Swaps in an antibody Fv against a TACK group tetratricopeptide repeat protein

Target, a tetratricopeptide repeat protein from the TACK group: MSLPEIVSLINRGEYGTAINIMEKIVKDKSKPVKERLDYCVWIAECYKKMNDLKSGGDWYLEAVKIVLSQDIDLRLKAKQALPYCEKALENYREGGDALDVMEAVKLKQRLQELSK

Starting Fv, numbered sequentially along each chain: VH: DVQLQESGPSLVKPSQTLSLTCSVTGDSITSQVWSWIRKFPGNRLEYMGYVDNKGRSYYNPSLKSRISITRDTSKNQYYLDLNSVTTEDTATYYCANNDLDYWGQGTLVTVSA VL: DIVLTQSPATLSVTPGNSVSLSCRASQSLLGVVHWYQQKSHESPRLLIKATSERVSGIPSRFSGSGSGTDFTLSINSVETEDFGMYFCQQNIFTPYTFGGGTKLEIK

Predicted complex (target, then binder):
């Protein structure tokens, strides 16, 4: 499925189909990390379009996990992960439960300490 | 072959509600996501919102307290209502599918006392 | 909101010459931007979808490229019918936003 075809699915409101295709790309560890992260963000934004902010938050946390899985300096990957964690928290405050918010706040604090 | 046509008043007074209709032919209103876009004097485009294939609506936050986008599947039409207009709402209003590859011709709406 | 900054605001060109129009995003658009042409008294017309895919019927002299925050529309050997406004647009993040436009005019 080409990038323009994914765009058309999303624009026509066929979010589930688009998410399924993008999820396969995120799970493919042979793909570049940047590409996998970009698709995590796009999946989360699709869930936002469906008013499923809990799932949107979950997919931003998946981006955090992918960033932290890299074999690079801990301070650098913590700094790279912070924006994704902040987006997860934003989503959870809008549409998650108190547990989701609490765990995202805790993770954000951890990443802030590690990024120093 | 999808065609869209805007209809409604060309002149609206401040504080009134601007109401526009988009008539869709060549496709069912339930088969796509349908959008409203406006172009201000000076060529600035603003995406206003959509109604999706299940009747859910999305609104640009800058307009959300004033805007409503709805549809009538029996008439194959969708609608824009913009409340409490000011002269700053003077623009050409377009209906379009959400892919933004089918557009109506646009209708100029002037907001003036 | 995602801000799309187009440059230059106006581009004067002699037909037959080639030009590049720039669109810079305030944050990464995941390599996805769309390009529209609007001539006087016409509705916008989609030219390039998802950064680089020409829409059916668009002449091959139009091409798009870019990634991250920087995107380019190129017109190889500008024709007289190409003069008008050009807009970039993103639909990754809500609200969807357009760039401020580049006016392509005859030199």
């Amino acid at each position: 499925m080409s990038l323009p075809e994914i765009v058309s699915l999303i624009n026509r409101g066929e979010y589930g189909t688009a998410i399924n295709i993008m999820e396969k790309i995120v799970k493919d560890k042979s793909k570049p990390v940047k590409e996998r992260l970009d698709y995590c963000v796009w999946i989360a934004e699709c869930y936002k379009k469906m008013n499923d902010l809990k799932s949107g938050g979950d997919w931003y946390l998946e981006a955090v996990k992918i960033v932290l899985s890299q074999d690079i300096d801990l301070r650098l990957k913590a700094k790279q992960a912070l924006p994704y964690c902040e987006k997860a928290l934003e989503n959870y405050r809008e549409g998650g439960d108190a547990l989701d918010v609490m765990e995202a706040v805790k993770l954000k604090q951890r990443l802030q300490e590690l990024s120093k | 072959d999808v065609q869209l046509q805007e209809s409604g008043p060309s002149l609206v007074k401040p504080s009134q509600t601007l109401s526009l209709t988009c008539s869709v032919t060549g496709d069912s209103i339930t088969s796509q996501v349908w959008s409203w876009i406006r172009k201000f004097p000076g060529n600035r485009l603003e995406y206003m919102g959509y109604v999706d294939n299940k009747g859910r609506s999305y609104y640009n936050p800058s307009l959300k307290s004033r805007i409503s986008i709805t549809r009538d599947t029996s008439k194959n039409q969708y609608y824009l209502d913009l409340n409490s207009v000011t002269t700053e709402d003077t623009a050409t209003y377009y209906c379009a599918n959400n892919d933004l590859d089918y557009w109506g011709q646009g209708t100029l709406v002037t907001v003036s006392a | 909101d995602i801000v799309l900054t187009q440059s230059p605001a106006t581009l004067s060109v002699t037909p037959g010459n080639s030009v590049s129009l720039s669109c810079r995003a305030s944050q990464s658009l995941l390599g996805v931007v769309h390009w529209y042409q609007q001539k006087s008294h016409e509705s916008p017309r989609l030219l390039i979808k998802a950064t680089s895919e020409r829409v059916s019927g668009i002449p091959s002299r139009f091409s798009g490229s870019g990634s991250g925050t920087d995107f380019t529309l190129s017109i190889n050997s500008v024709e007289t019918e190409d003069f008008g406004m050009y807009f970039c647009q993103q639909n990754i993040f809500t609200p969807y936003t357009f760039g401020g436009g580049t006016k392509l005019e005859i030199k």

All structures and binding effects described here were computed, not measured.

Step 1. Heavy R56N in CDR-H2 was paired with light I92G in CDR-L3. R56 had grazed target Y15 and M50, while I92 had packed against target W42 and made a backbone hydrogen bond to target K49. The double form was predicted to perform far worse than the starting design, which remained the template. No reliable pose emerged. Glycine may have uncovered the tryptophan and loosened the loop, although the two swaps were not separated.

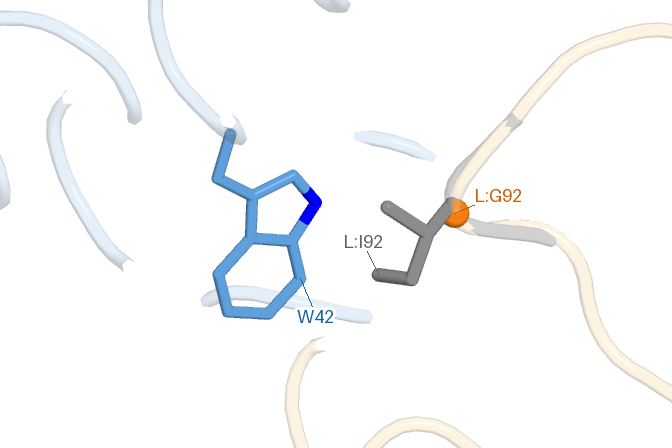
Light I92G laid onto the template's pose beside target W42, with the old side chain gray, the new residue orange and the target's residues blue. The close-ups each come from a single predicted structure, whose polar contacts are dashed; some don't hold up in repeat predictions, and the text doesn't count them.

Step 2. Light N91P and I92V changed adjacent CDR-L3 residues. N91 had hydrogen-bonded to target N11, and I92 had contacted target W42 and K49. Compared with the template, the pair was predicted to roughly preserve affinity and was not kept. P91 rested on target V7, while V92 packed on target W42 and bonded to it through the backbone. These contacts may have offset the lost bond to N11.

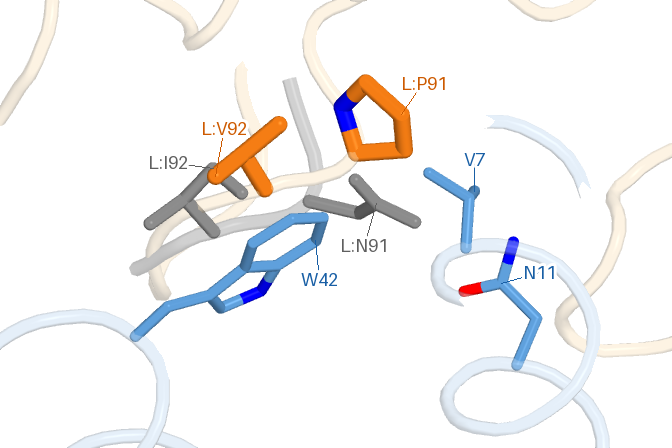
Light N91P and I92V with target V7, N11 and W42.

Step 3. Heavy R56V replaced the arginine that brushed target Y15 and M50. The binder was a comparable predicted hit to the template, which stayed in place. V56 made no lasting target contact. The arginine therefore seemed dispensable, pointing to light I92G as the likelier cause of the loss in step 1.

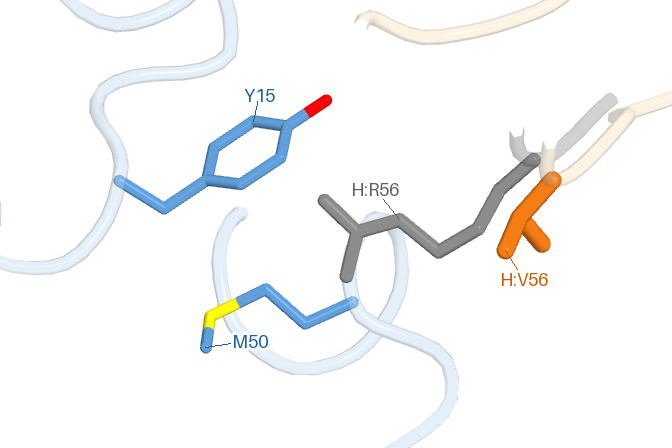
Heavy R56V with target Y15 and M50.

Step 4. Light L30Y in CDR-L1 was combined with light I92Y. L30 had lain against target D38, V41 and W42, and I92 had shared that tryptophan. This form performed far worse than the template in the prediction and was dropped. It could not be placed with confidence. Two bulky rings may have crowded a helical surface that aliphatic side chains had fitted.

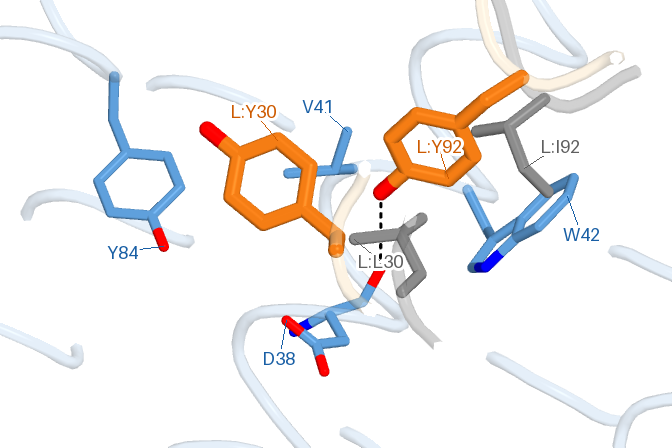
Light L30Y and I92Y with target D38, V41, W42 and Y84.

Step 5. Heavy D99E in CDR-H3 accompanied light I92P. D99 had packed on and hydrogen-bonded to target N11, and I92 had met target W42 and K49. Together, the swaps were predicted to enhance affinity, and this variant became the template. E99 bonded to target S8 and lay along target N11 and R12, while P92 packed on target I10 and W42. The longer acid plausibly extended the loop's reach, and proline may have stiffened CDR-L3 while supplying a compact nonpolar surface. Neither was tested alone.

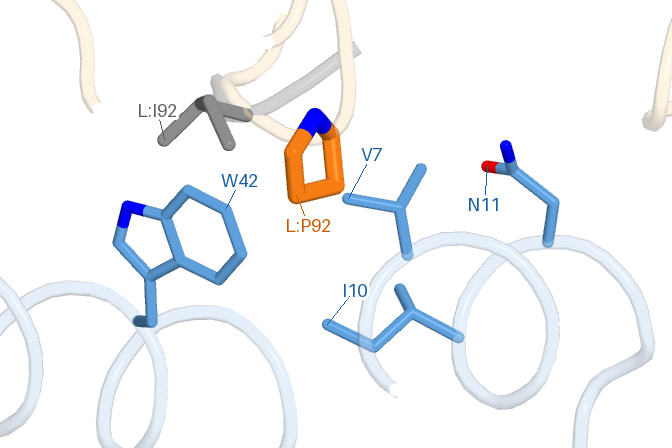
Light I92P with target V7, I10, N11 and W42.

Step 6. Heavy R56K was made with light S28P in CDR-L1. R56 had packed on target M50 in the new template, and S28 had skimmed target K34. The binder was a far weaker predicted hit and was discarded. K56 just reached target N51, and P28 had no steady partner. Light L30 lost target Y39, and light V32 lost its packing on target W42. Since heavy position 56 had tolerated valine, distortion of CDR-L1 by proline was the more plausible cause.

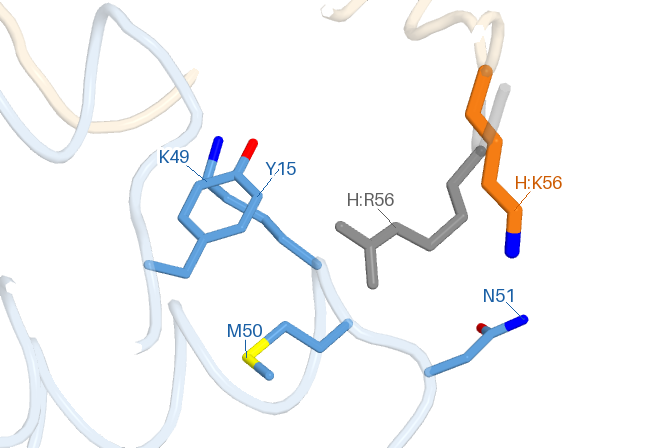
Heavy R56K with target Y15, K49, M50 and N51.

Step 7. Heavy N98L in CDR-H3 was paired with light L30D. N98 had lightly touched target N11, and L30 had nestled against target L3, D38, Y39 and W42. The modelled performance was far worse than the template's, and the pair was set aside. No dependable pose was found. Aspartate would have put a charge on a largely nonpolar patch beside the acidic D38, and leucine could not hydrogen-bond to N11 through its side chain. Either might have contributed.

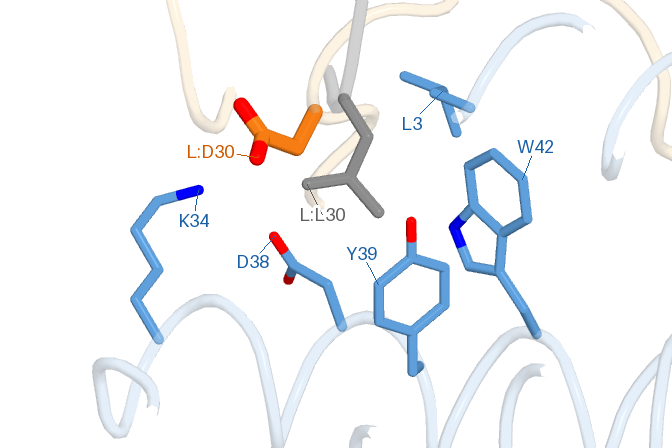
Light L30D with target L3, K34, D38, Y39 and W42.

Step 8. Light V32Y enlarged a CDR-L1 residue that had packed on target L3, V7 and W42. Compared with the template, it was predicted to reduce affinity sharply and was not retained. Y32 touched the same three residues. Heavy E99 gained a salt bridge to target R12, and light Y96 lost a hydrogen bond to target K49. The contacts did not explain so large a loss, though the ring may have fitted poorly in a space suited to valine.

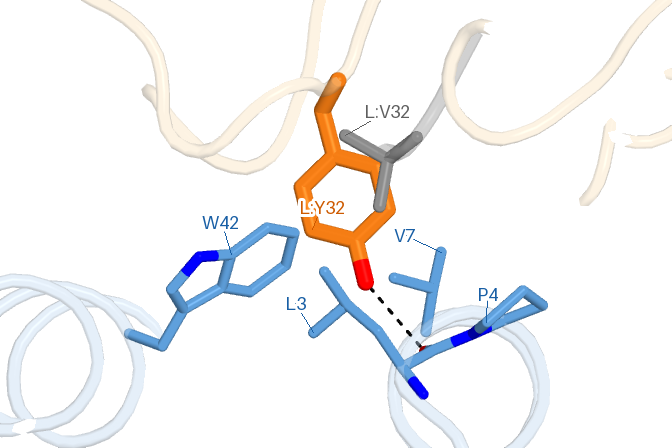
Light V32Y with target L3, P4, V7 and W42.

Step 9. Heavy Y50F in CDR-H2 was combined with light G31K in CDR-L1. Y50 had only brushed target Y15 and K49, and G31 had grazed target L3. The binder was a stronger predicted hit and became the template. F50 packed on target K49, while K31 lay against target D38 and W42 and formed a salt bridge with D38. Charge pairing and a better fit of the ring against the lysine's carbon chain could each have helped, but their shares were unresolved.

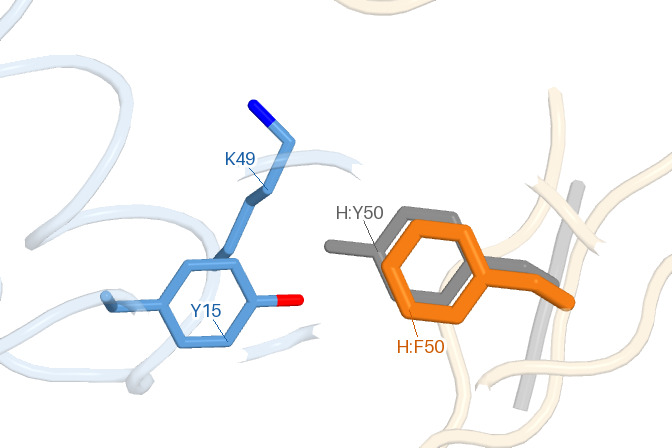
Heavy Y50F with target Y15 and K49.

Step 10. Heavy N98D turned an amide into an acid where N98 had hydrogen-bonded to the backbone of target N11. This form was predicted to perform worse than the template and was dropped. D98 only skimmed target N11 and K49. Light N91 also lost its bond to N11, and light P92 lost target I10 and K49, although new contacts formed elsewhere. Aspartate lacks the amide's hydrogen-bond donor, which probably unsettled the network around N11.

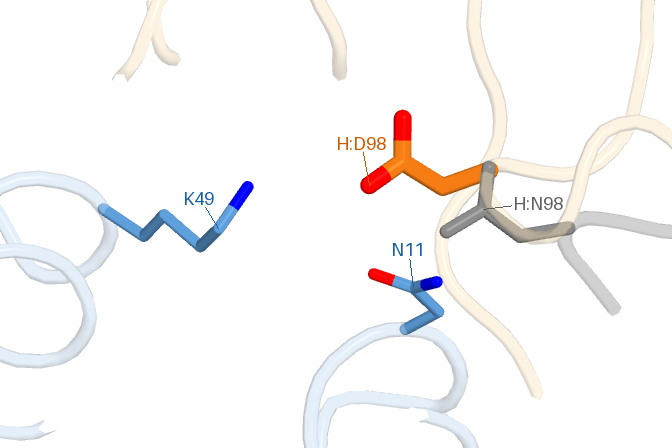
Heavy N98D with target N11 and K49.

Step 11. Heavy E99Y was paired with light T94Y in CDR-L3. E99 had bonded to target S8 and packed on target N11 and R12, while T94 had held target E45 through both backbone and side chain. The pair was predicted to reduce affinity greatly, so the template was unchanged. The model gave no trustworthy pose. Large rings at two polar sites may have disrupted the hydrogen bonding at either or both.

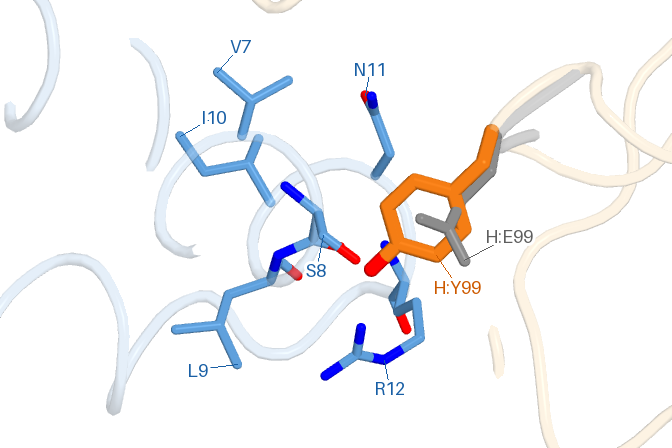
Heavy E99Y laid onto the template's pose near target S8, N11 and R12.

Step 12. Heavy F50M and N98Y were made together. F50 had rested on target K49, and N98 had bonded to the backbone of target N11. The binder was a far weaker predicted hit than the template and was not kept. Its position on the target was uncertain. Tyrosine was possibly too large to stand in for the amide, in keeping with the earlier losses at heavy position 98, but the methionine could not be excluded as a cause.

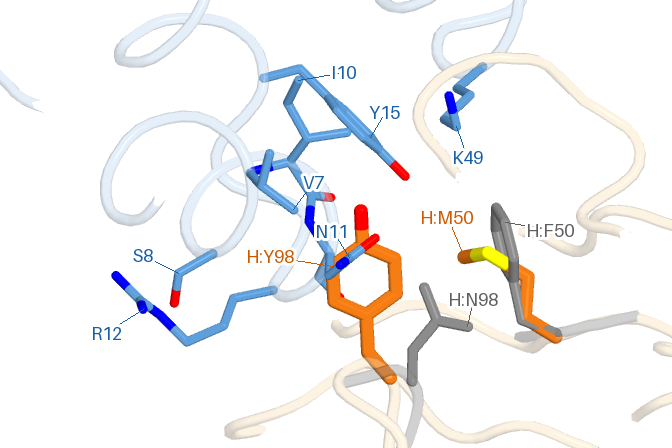
Heavy F50M and N98Y laid onto the template's pose near target N11, R12, Y15 and K49.

Step 13. Light L29I in CDR-L1 accompanied light N91L. L29 had packed on target D38 and V41, and N91 had bonded to target N11. The computed performance was worse than the template's, and both swaps were dropped. I29 kept only a slight touch on target D38, and L91 a slight touch on target V7. Heavy N98 lost its bond to N11, and light P92 lost target I10 and K49. Thinner packing and weaker anchoring at N11 probably outweighed the contacts gained elsewhere.

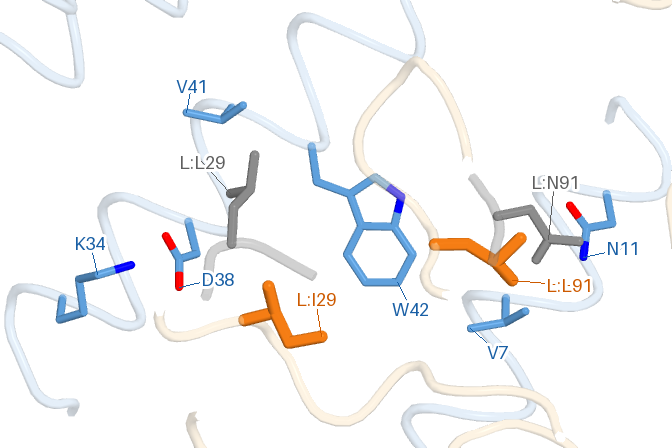
Light L29I and N91L with target V7, N11, D38, V41 and W42.

Step 14. Light N91A and T94R replaced the CDR-L3 residues that had hydrogen-bonded to target N11 and E45, respectively. They were predicted to reduce affinity steeply and were discarded. No convincing pose remained. Arginine might have paired with E45, but its length and the nearby target K48 and K49 may have counted against it. Alanine also removed a bond, perhaps without the compensating packing that proline had offered in step 2.

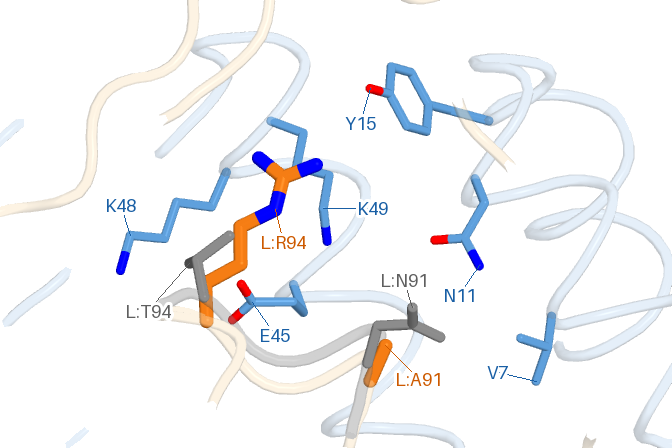
Light N91A and T94R laid onto the template's pose near target N11, E45, K48 and K49.

Step 15. Heavy E99Y was combined with light A50V in CDR-L2. E99 had engaged target S8, N11 and R12, and A50 had sat against target P4. The binder was a far weaker predicted hit, and the template stood. Y99 packed on target S8 and N11 but lacked the hydrogen bond and the R12 contact, while V50 touched target L3 and P4. Together with step 11, this suggested that tyrosine was a poor substitute for the acid, although it was never tested alone.

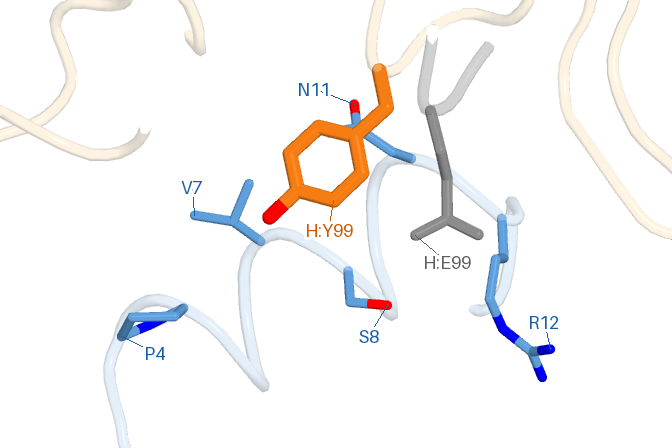
Heavy E99Y with target V7, S8, N11 and R12.

Step 16. Light L29Y was paired with light Y96L in CDR-L3. L29 had packed on target D38 and V41, and Y96 had bonded to target N11 and leaned on target K49. This form was predicted to perform on a par with the template and was not adopted. Y29 kept both contacts and added a backbone bond to target W42, whereas L96 had no stable target partner. A gain in one loop may have balanced a loss in the other.

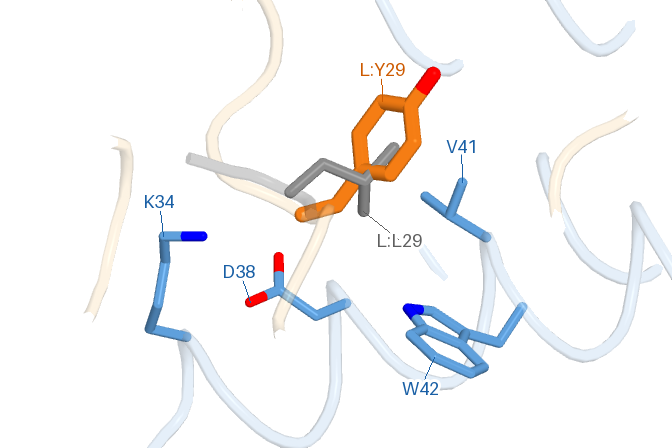
Light L29Y with target K34, D38, V41 and W42.

Step 17. Light F93L shrank a CDR-L3 residue that had packed on target W42 and E45. It was predicted to enhance affinity, and the variant became the template. L93 only brushed target V41, W42 and E45, and light P92 lost its backbone bond to target K49. The contacts did not account for the gain, although removing the ring may have eased crowding.

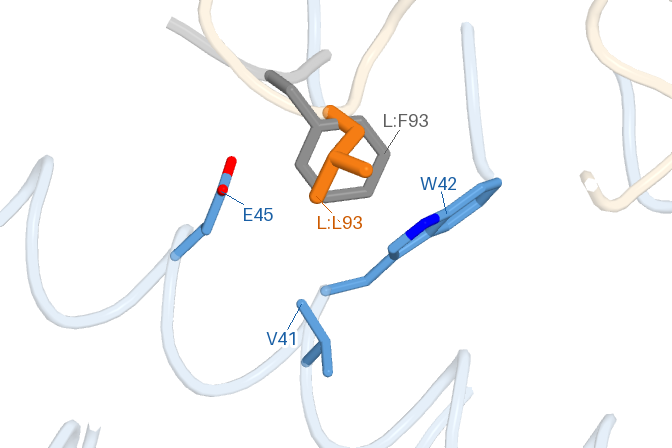
Light F93L with target V41, W42 and E45.

Step 18. Light Y96T shortened the residue that had hydrogen-bonded to target N11. The binder was a weaker predicted hit than the template and was dropped. T96 made no persistent target contact, light L30 lost target L3, and light P92 lost target V7. Threonine's hydroxyl presumably could not reach N11. This fitted the idea that light L29Y had compensated for losing the tyrosine in step 16.

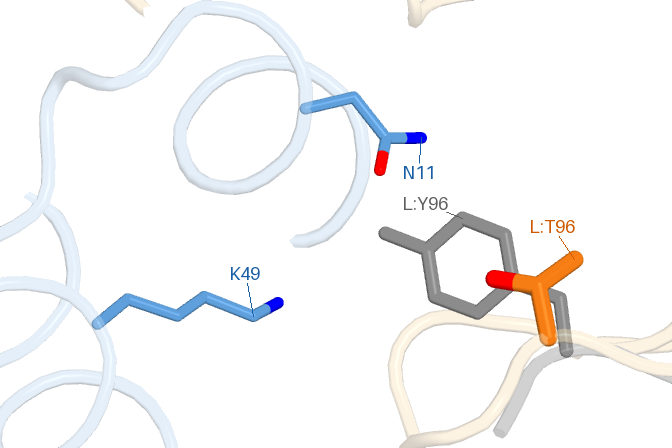
Light Y96T with target N11 and K49.

The best design was that of step 17, carrying heavy Y50F and D99E and light G31K, I92P and F93L. It had a confidently modelled interface and was predicted to bind far better than the starting Fv.

Final Fv: VH: DVQLQESGPSLVKPSQTLSLTCSVTGDSITSQVWSWIRKFPGNRLEYMGFVDNKGRSYYNPSLKSRISITRDTSKNQYYLDLNSVTTEDTATYYCANNELDYWGQGTLVTVSA VL: DIVLTQSPATLSVTPGNSVSLSCRASQSLLKVVHWYQQKSHESPRLLIKATSERVSGIPSRFSGSGSGTDFTLSINSVETEDFGMYFCQQNPLTPYTFGGGTKLEIK

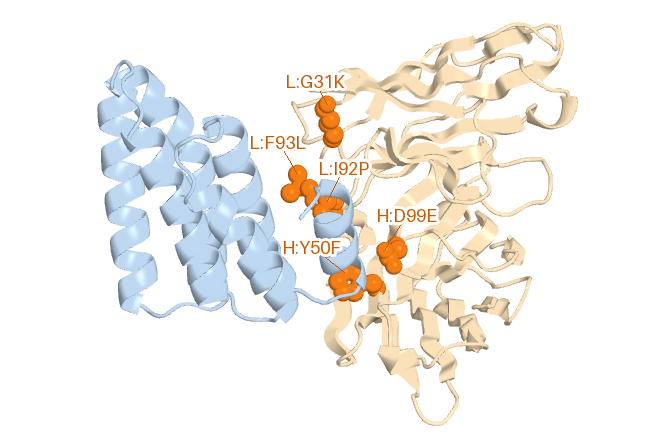
The final complex, with the target pale blue, the binder pale orange and the side chains that differ from the start as orange spheres.

The predictions favored hydrogen-bonding side chains around target N11: asparagine at heavy 98 and light 91, and tyrosine at light 96. The latter two were replaced without net loss only alongside a second swap. Glutamate at heavy 99 suited target S8 and R12, and threonine at light 94 suited target E45.

Around target W42 and the neighboring L3, V7 and I10, the predictions favored modestly sized nonpolar residues: leucine at light 30 and 93, valine at light 32 and proline at light 92. Phenylalanine at heavy 50 and lysine at light 31 were favored as a pair, though the lysine's salt bridge to target D38 was not among the final design's main contacts. Heavy 56 appeared to matter little.

The clearest swaps to avoid, each tested alone, were tyrosine at light 32, aspartate at heavy 98 and threonine at light 96. Paired swaps also argued, less directly, against tyrosine at light 30, 92 or 94 and heavy 98 or 99, aspartate at light 30, glycine at light 92 and proline at light 28. Overall, the predictions favored close fit and well-placed hydrogen bonds over added bulk.